Student: How does a nanobody grip a site that mixes an exposed strand edge, charged side chains and greasy patches? The target is the Saccharomyces inner kinetochore subunit IML3.

Target sequence: MPYTWKFLGISKQLSLENGIAKLNQLLNLEVDLDIQTIRVPSDPDGGTAADEYIRYEMRLDISNLDEGTYSKFIFLGNSKMEVPMFLCYCGTDNRNEVVLQWLKAEYGVIMWPIKFEQKTMIKLADASIVHVTKENIEQITWFSSKLYFEPETQDKNLRQFSIEIPRESCEGLALGYGNTMHPYNDAIVPYIYNETGMAVERLPLTSVILAGHTKIMRESIVTSTRSLRNRVLAVVLQSIQFTSE

Starting nanobody: QVQLVESGGGLVQAGDSLTLSCAASGRTSSLSAMGWFRQHPGKEREFVASITFKITILYYADSVKGRFTISRDDVKNMVYLQMNSLKPEDTAVYYCAAARRSKPLLEDDEADYWGQGTQVTVSS

A model of the two together, with the target as the first chain:
């Protein structure tokens, strides 16, 4: 089942350990909470060790009658720094909004949607391709890609358009560049520029599709597998720079 | 010299789907783009959608985005317009157009060749 993930910043660090009983009462159901300490690379170029994060994974079992839907919330925070906390969540249950409102009220925090800039969307495409390629060592099956561009306003001088790159073209371009950690950025983006004069990172990019694997939108990401989700989350975290000022 | 022939027009009800086809013949290797324009009764012809050939770029008018899809079959020299969720406002004569050079086909004056047009009528 594909997962659509949404991303929020939270104005301060949360400690969820002590709030779960109140949330259980509010939702009239058992909320499952898992807590881990994880290490996330802070800068691949800097040679610095990874930052240490606290990861909360919270799952709602919303229906005992019809199984098949539930909501999952993943919080990443670094309590030793005065930085915002990061939240991603998935699920279609209307209780997601109840949880978000409860968090705001209980902890007195502000939340905002995280929007991906074009450069970040391309980095997410890079990471997706690299991950899928590593998992399919025996046979690399490239996929078609589609990019969508939409103006944010009803400016009649700007038109919606999309660029389609068929699987065979994606494969041929990638073979020309060999092993790179940035195959979309190094092969696909320059190809588009050379053929059209369009600099993808400066256009109103709204989605990048890697057919059958990942759909990257400005505020959400659809992934086909859990391992791809985890890789994507690492890239999002590396791309977000929170400061207290 | 290029000839364009549209087909697939007709009368449908609101909410229905319809596919228009445009067959290109003649010296089609010189074409860089093909597209669709439409003309409502008493109005000037307006852009609907276009597709470029060297690298595929798809353009849509705001009024049809999400409902219409342009596509191409290189083997048959065909361009298609799939029209879904049709509205009475989509009632028009639809023209296939083609361009030989450089710009995406977005404006009436960028077309080098025109078809005869096919009527699409969407009743409420």
């Amino acid at each position: 089942m594909p997962y659509t993930w949404k991303f929020l910043g939270i104005s301060k660090q949360l400690s969820l350990e002590n709030g779960i009983a109140k949330l259980n009462q509010l939702l009239n159901l058992e909320v499952d909470l898992d807590i881990q300490t994880i290490r996330v690379p802070s800068d691949p170029d800097g040679g610095t060790a990874a930052d240490e994060y606290i990861r909360y994974e919270m799952r709602l079992d919303i229906s005992n009658l019809d199984e098949g839907t539930y909501s999952k919330f993943i919080f990443l925070g670094n309590s030793k720094m005065e930085v915002p906390m990061f939240l991603c969540y998935c699920g279609t249950d209307n209780r997601n909004e109840v949880v978000l409102q409860w968090l705001k009220a209980e902890y007195g925090v502000i939340m905002w949607p995280i929007k991906f800039e074009q450069k970040t969307m391309i980095k997410l495409a890079d990471a997706s391709i690299v991950h899928v390629t590593k998992e399919n060592i025996e046979q690399i099956t490239w996929f078609s890609s589609k990019l969508y561009f939409e103006p944010e306003t009803q400016d009649k001088n700007l038109r919606q358009f999309s660029i389609e790159i068929p699987r065979e073209s994606c494969e041929g371009l990638a073979l020309g560049y060999g092993n790179t950690m940035h195959p979309y950025n190094d092969a696909i983006v320059p190809y588009i520029y050379n053929e059209t004069g369009m600099a993808v990172e400066r256009l109103p990019l709204t989605s990048v599709i890697l057919a059958g694997h990942t759909k990257i939108m400005r505020e959400s990401i659809v992934t086909s597998t859990r391992s791809l989700r985890n890789r994507v989350l690492a890239v999002v975290l590396q791309s977000i720079q929170f400061t207290s000022e | 010299q290029v000839q364009l022939v549209e087909s697939g027009g007709g009368l449908v009800q609101a909410g229905d789907s319809l596919t228009l086809s445009c067959a290109a013949s003649g010296r089609t290797s010189s074409l860089s783009a093909m597209g669709w324009f439409r003309q409502h009764p008493g109005k000037e012809r307006e852009f609907v959608a276009s597709i470029t050939f060297k690298i595929t770029i798809l353009y849509y008018a705001d009024s049809v985005k999400g409902r219409f899809t342009i596509s191409r079959d290189d083997v048959k020299n065909m361009v298609y317009l799939q029209m879904n969720s049709l509205k009475p406002e989509d009632t028009a004569v639809y023209y296939c157009a083609a361009a030989r050079r450089s710009k995406p086909l977005l404006e009436d004056d960028e077309a080098d060749y025109w078809g005869q047009g096919t009527q699409v009528t969407v009743s409420s």

Tutor: It has to satisfy backbone hydrogen bonds and charges while covering nonpolar surface. All structures and outcomes here are computed, with no binding measured. Numbering runs sequentially along each chain, without an antibody scheme. At the start, the binder's CDR2 lies along target residues Gln160 to Glu164 and reaches a helix, while CDR3 meets the target's Arg159.

Student: If L106D in CDR3 were the only difference from the starting design, would binding remain the same?

Tutor: No, it is predicted to fall sharply. The binder's Leu106 packs against the target's Arg159. Aspartate might seem a natural partner, but the variant has no reliable pose. Perhaps this spot needs nonpolar cover, since the binder's Glu107 already pairs with that charge.

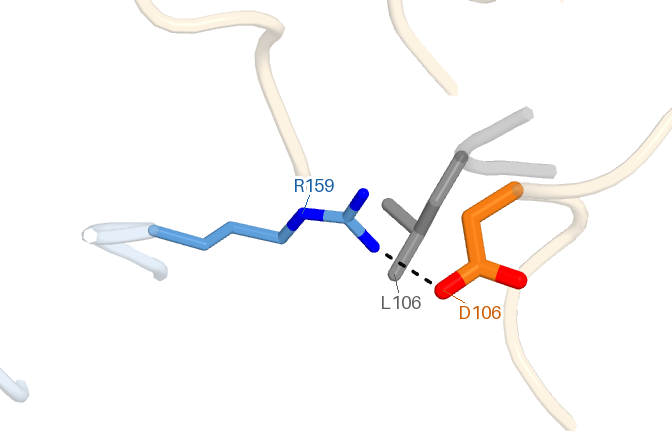
L106D beside target Arg159, with the old side chain gray, the new one orange and target residues blue. In every panel, a dashed line is a polar contact in that particular model; the description keeps to bonds found in a majority of the models.

Student: Is binding gained or reduced with T56D in CDR2?

Tutor: Greatly reduced, in the prediction. The binder's Thr56 rests on the target's Glu164, and their backbones share a hydrogen bond. Aspartate leaves the placement uncertain; repulsion between the acids may contribute.

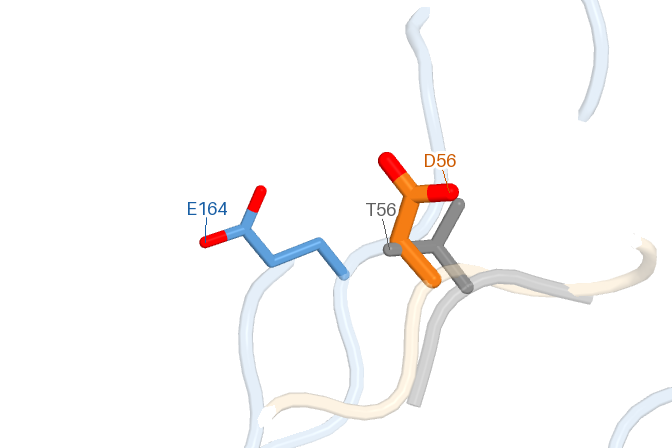
T56D beside target Glu164.

Student: How does K54T in CDR2 change affinity?

Tutor: It probably lowers it, going by the model. The binder's Lys54 forms a salt bridge with Glu195 on the target helix. Threonine, short and neutral, only grazes that glutamate.

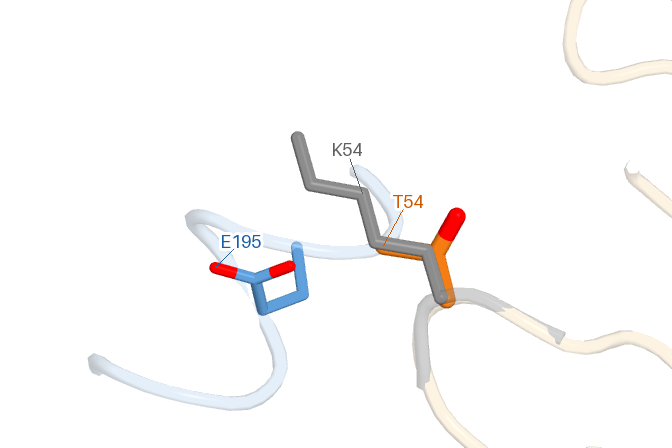
K54T with target Glu195.

Student: What would you expect from Y59R in CDR2?

Tutor: Expect much weaker binding. The binder's Tyr59 lies against the target's Phe161, and with arginine no convincing pose emerges. Trading an aromatic contact for a positive charge near the target's Arg159 is a plausible cause.

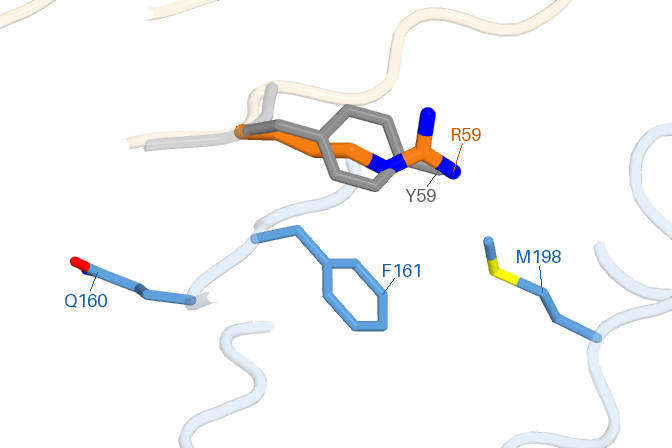
Y59R laid onto the earlier design's pose, with target Gln160, Phe161 and Met198.

Student: If L58T in CDR2 were adopted, would it be worth keeping?

Tutor: No, predicted binding declines steeply. The binder's Leu58 pairs its backbone with the target's Ser162 and leans on Glu164. The threonine variant cannot be placed with confidence. Threonine generally suits strands, but may offer too little surface here.

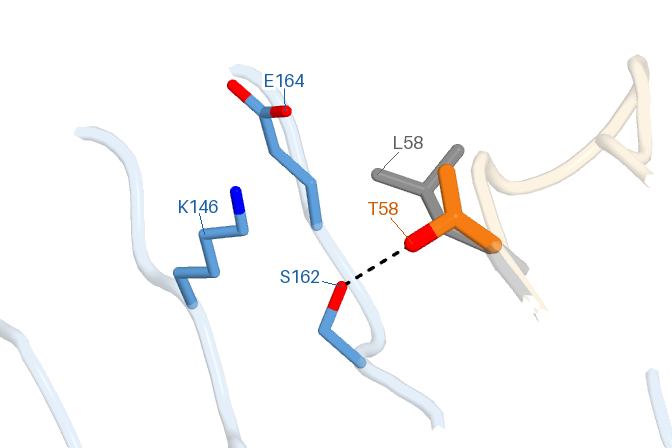
L58T with target Lys146, Ser162 and Glu164.

Student: With T56V as the only difference, would binding stay the same?

Tutor: No, it is computed to drop a long way. Valine keeps threonine's shape without a charge, yet the pose against the target's Glu164 is again unreliable. Repulsion therefore cannot explain both edits here. Each removes the hydroxyl, which may matter, though the contacts don't show why.

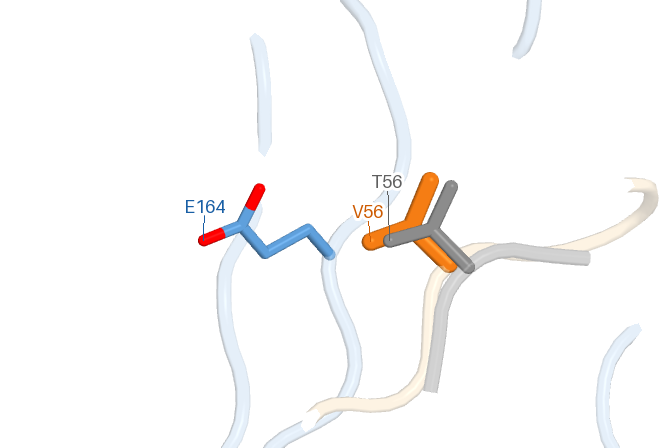
T56V beside target Glu164.

Student: Is binding gained or reduced with L58Y?

Tutor: Gained, the model predicts. Like leucine, the binder's Tyr58 bonds to the backbone of the target's Ser162 and packs against Glu164. It adds a hydrogen bond to Glu164 and a contact with the target's Lys146. A broad ring with a polar tip seems to suit these long, charged side chains. This becomes the running best.

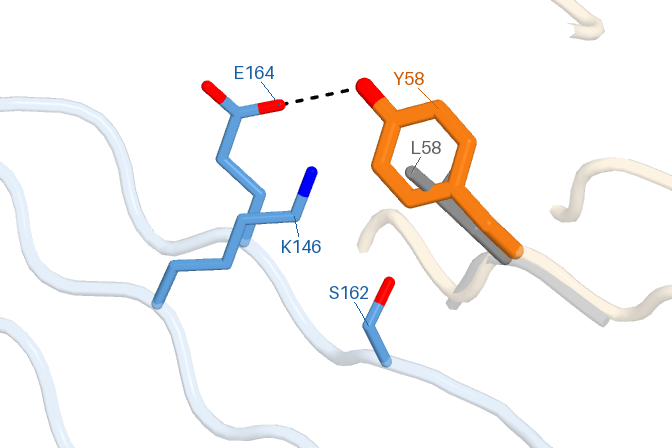
L58Y with target Lys146, Ser162 and Glu164.

Student: How does adding L105F in CDR3 change affinity?

Tutor: It probably raises it greatly, as modelled. The binder's Leu105 has no lasting contact, whereas phenylalanine packs against the target's Arg159 and Phe161. A flat ring can complement both an arginine and another ring. The binder's Tyr59 also settles against Arg159, although its Ile57 leaves target Ile163 and its Lys65 loses a salt bridge to target Glu150. The running best now carries L58Y/L105F.

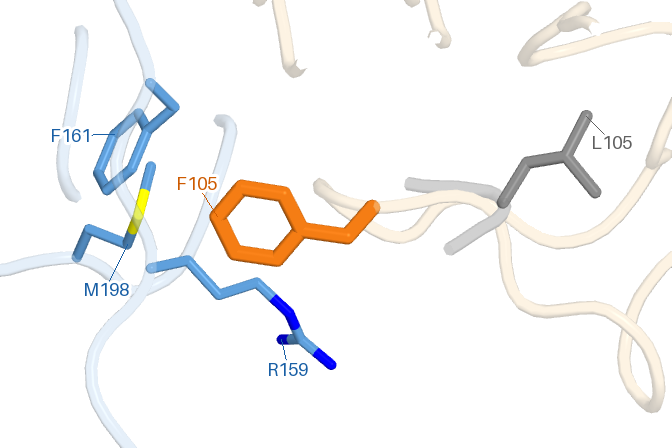
L105F with target Arg159, Phe161 and Met198, the old binder laid onto the new pose.

Student: What would you expect from P104Q in CDR3?

Tutor: Expect far weaker binding. The binder's Pro104 merely brushes the target's Thr196 and Met198, and glutamine brushes only Met198. The larger changes lie nearby: the binder's Phe105 loses both partners and its Tyr59 leaves Arg159, though its Ile57 gains packing. Proline's rigidity may hold the loop so that Phe105 can engage.

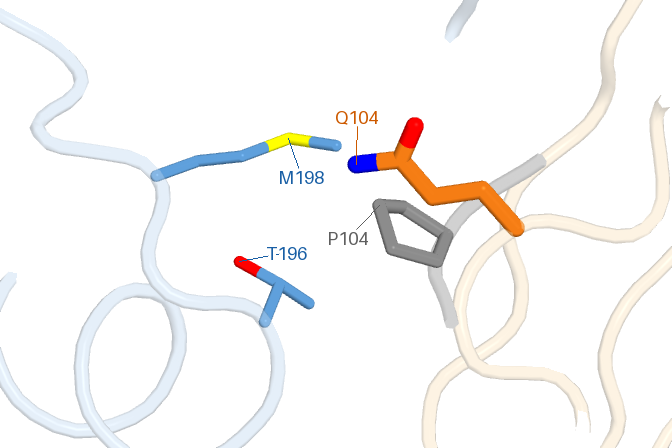
P104Q with target Thr196 and Met198.

Student: Would I57H in CDR2 be worth keeping?

Tutor: No, computed binding declines heavily. In the running best, the binder's Ile57 sits against the target's Phe161. Histidine yields no dependable pose, perhaps because its polar ring fits poorly where a compact, branched hydrocarbon sits.

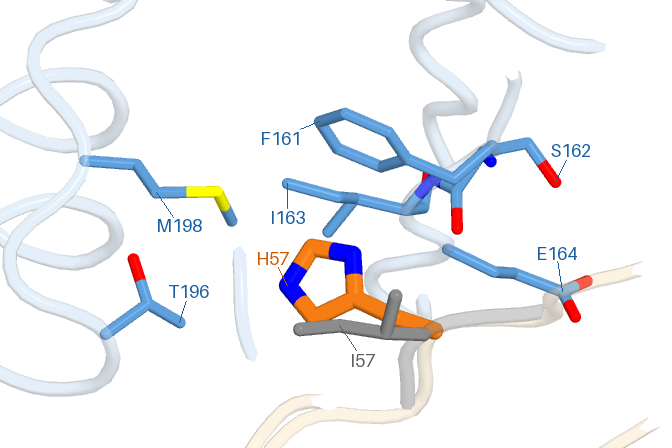
I57H laid onto the earlier design's pose, with target Phe161, Ser162, Ile163, Glu164, Thr196 and Met198.

Student: If K54N were the only difference from the running best, would binding remain the same?

Tutor: No, it is predicted to decrease. The binder's Lys54 now packs against the target's Glu195 rather than forming a salt bridge. Asparagine only skims Glu195 and Tyr191, and the binder's Ile55 loses target Thr196. As with threonine, the missing reach may matter as much as the missing charge.

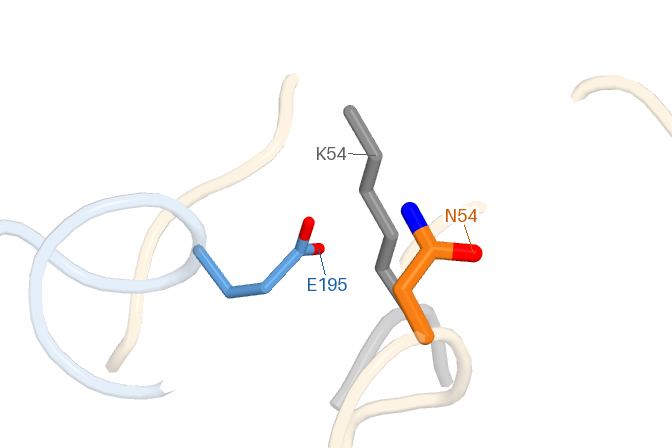
K54N with target Glu195.

Student: Is binding gained or reduced with F105G?

Tutor: Much reduced, by the prediction. Glycine has no side chain to cover the target's Arg159 and Phe161, and makes no stable contact. The binder's Phe47 packs against Arg159 and other earlier contacts return, apparently without making up for the ring.

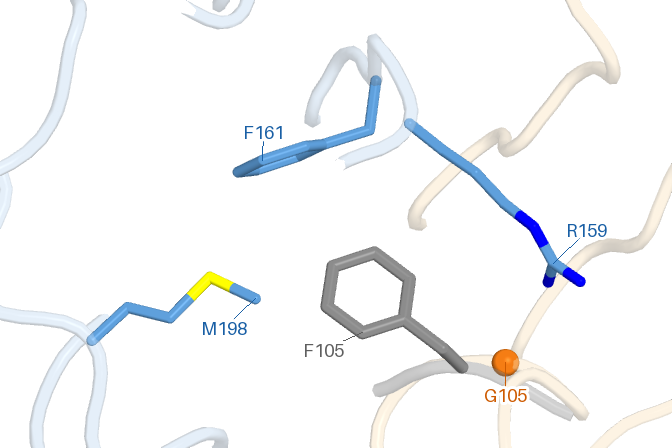
F105G with target Arg159, Phe161 and Met198.

Student: How does F105Y change affinity?

Tutor: It probably lowers it a great deal, in the model. Tyrosine adds just a hydroxyl, yet it holds neither of phenylalanine's target partners, Arg159 and Phe161. The binder's Glu107 also loses its salt bridge to Arg159, while its Ile57 and Tyr60 gain contacts. The hydroxyl may lack room or a partner, so aromatic character alone seems insufficient.

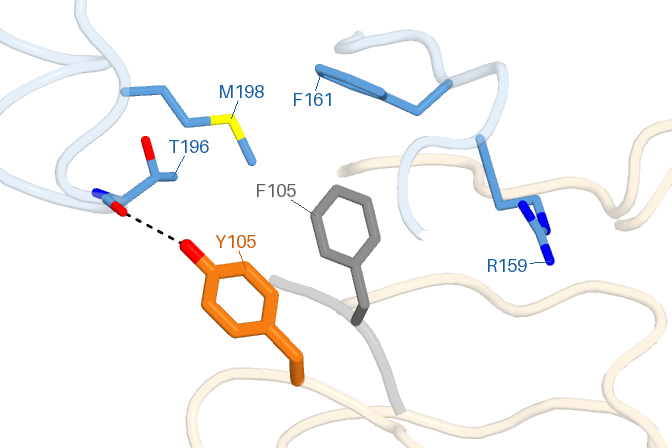
F105Y with target Arg159, Phe161, Thr196 and Met198.

Student: What would you expect from Y58R?

Tutor: Expect considerably weaker binding. The binder's Arg58 keeps the backbone bond to the target's Ser162 and forms a salt bridge with Glu164. But it gives up tyrosine's packing and brings positive charge close to the target's Lys146, which probably outweighs the bridge. The binder's Ile55 also shifts from target Glu195 toward Ile165.

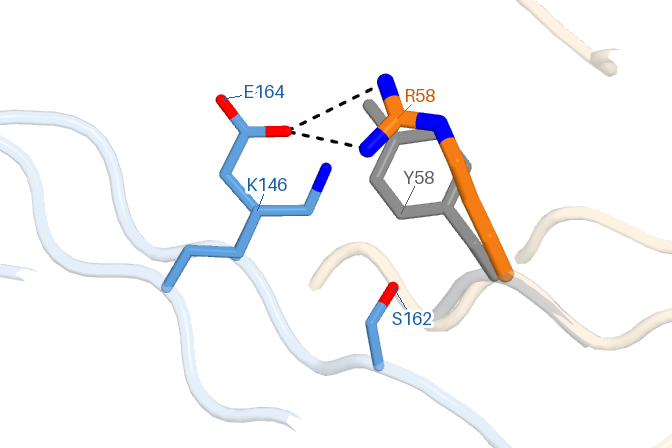
Y58R with target Lys146, Ser162 and Glu164.

Student: Would F105P be worth keeping?

Tutor: No, modelled binding declines sharply. Proline makes only glancing contact with the target's Arg159 and none with Phe161. Its small ring presumably cannot span the two as phenylalanine does, and contacts gained by the binder's Phe47, Ile57 and Tyr60 don't appear to compensate.

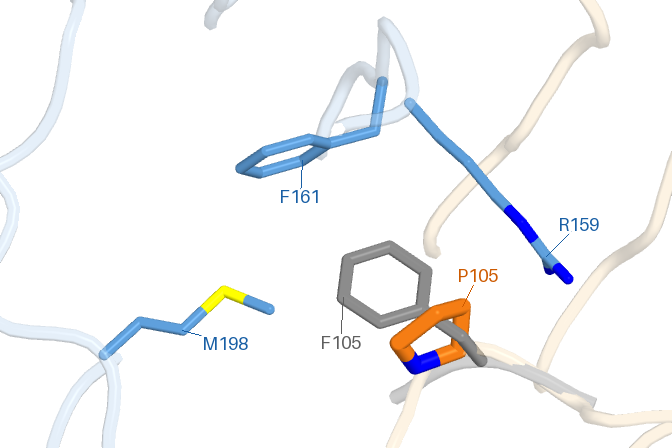
F105P with target Arg159, Phe161 and Met198.

Student: With I57L as the only difference, would binding stay the same?

Tutor: No, a large decrease is predicted. Leucine is about as greasy as the isoleucine that meets the target's Phe161, yet no trustworthy pose results. Together with histidine, this suggests that shape matters: both lack isoleucine's branch next to the backbone, which favors an extended strand.

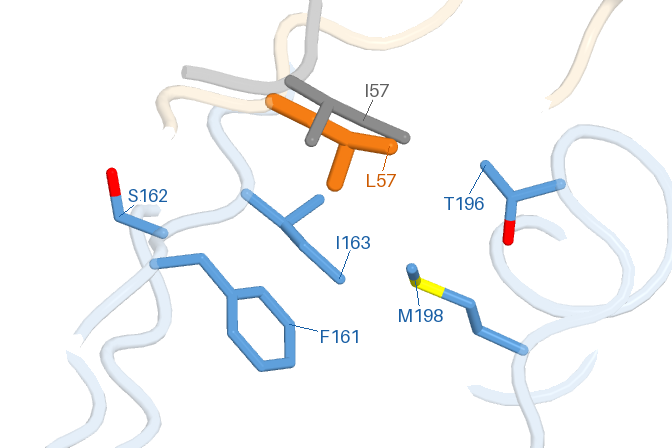
I57L laid onto the earlier design's pose, with target Phe161, Ser162, Ile163, Thr196 and Met198.

Student: Is binding gained or reduced with I55L in CDR2?

Tutor: Strongly reduced, as computed. The binder's Ile55 nestles between the target's strand residue Ile163 and helix residues Tyr191, Ile192, Glu195 and Thr196. Leucine keeps all but Thr196. Farther away, the binder's Phe105 loses target Phe161 and its Tyr59 loses Arg159, while its Phe47 and Ile57 gain contacts. The altered branching may shift how the whole binder sits.

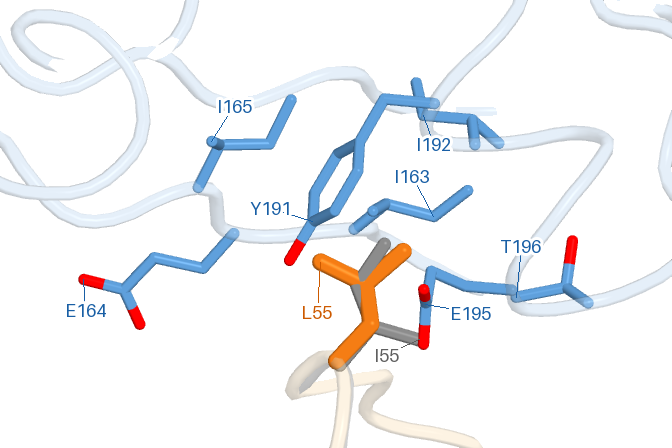
I55L with target Ile163, Glu164, Ile165, Tyr191, Ile192, Glu195 and Thr196.

Student: Which design comes out best overall?

Tutor: The one carrying L58Y/L105F. It is predicted to bind far better than the start, with moderate confidence in its interface.

Final nanobody: QVQLVESGGGLVQAGDSLTLSCAASGRTSSLSAMGWFRQHPGKEREFVASITFKITIYYYADSVKGRFTISRDDVKNMVYLQMNSLKPEDTAVYYCAAARRSKPFLEDDEADYWGQGTQVTVSS

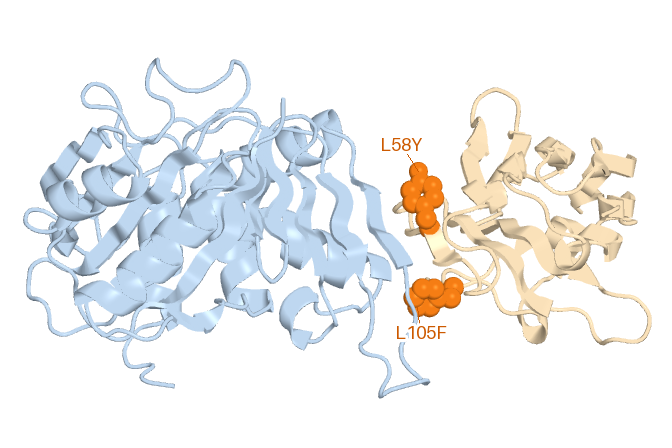
The final complex, with the target pale blue, the binder pale orange and side chains differing from the start as orange spheres.

Student: So what does this target want from a binder?

Tutor: The predictions favor a CDR2 whose Thr56 and Tyr58 pair with the backbone of the target's Glu164 and Ser162, with the tyrosine also covering Lys146 and Glu164. They favor isoleucine at binder position 55, between strand and helix, and at 57, against the target's Phe161. A long Lys54 suits the target's Glu195.

Around the target's Arg159, they favor the binder's Phe105, which also reaches Phe161, along with Tyr59 and the Glu107 salt bridge. Pro104 and Leu106 are best retained.

They disfavor shortening binder positions 54, 58 or 105, and introducing charges at 56, 58, 59 or 106, even where an opposite charge lies nearby. Close resemblance is no safeguard either: valine at 56, leucine at 55 or 57 and tyrosine at 105 all sharply weaken predicted binding.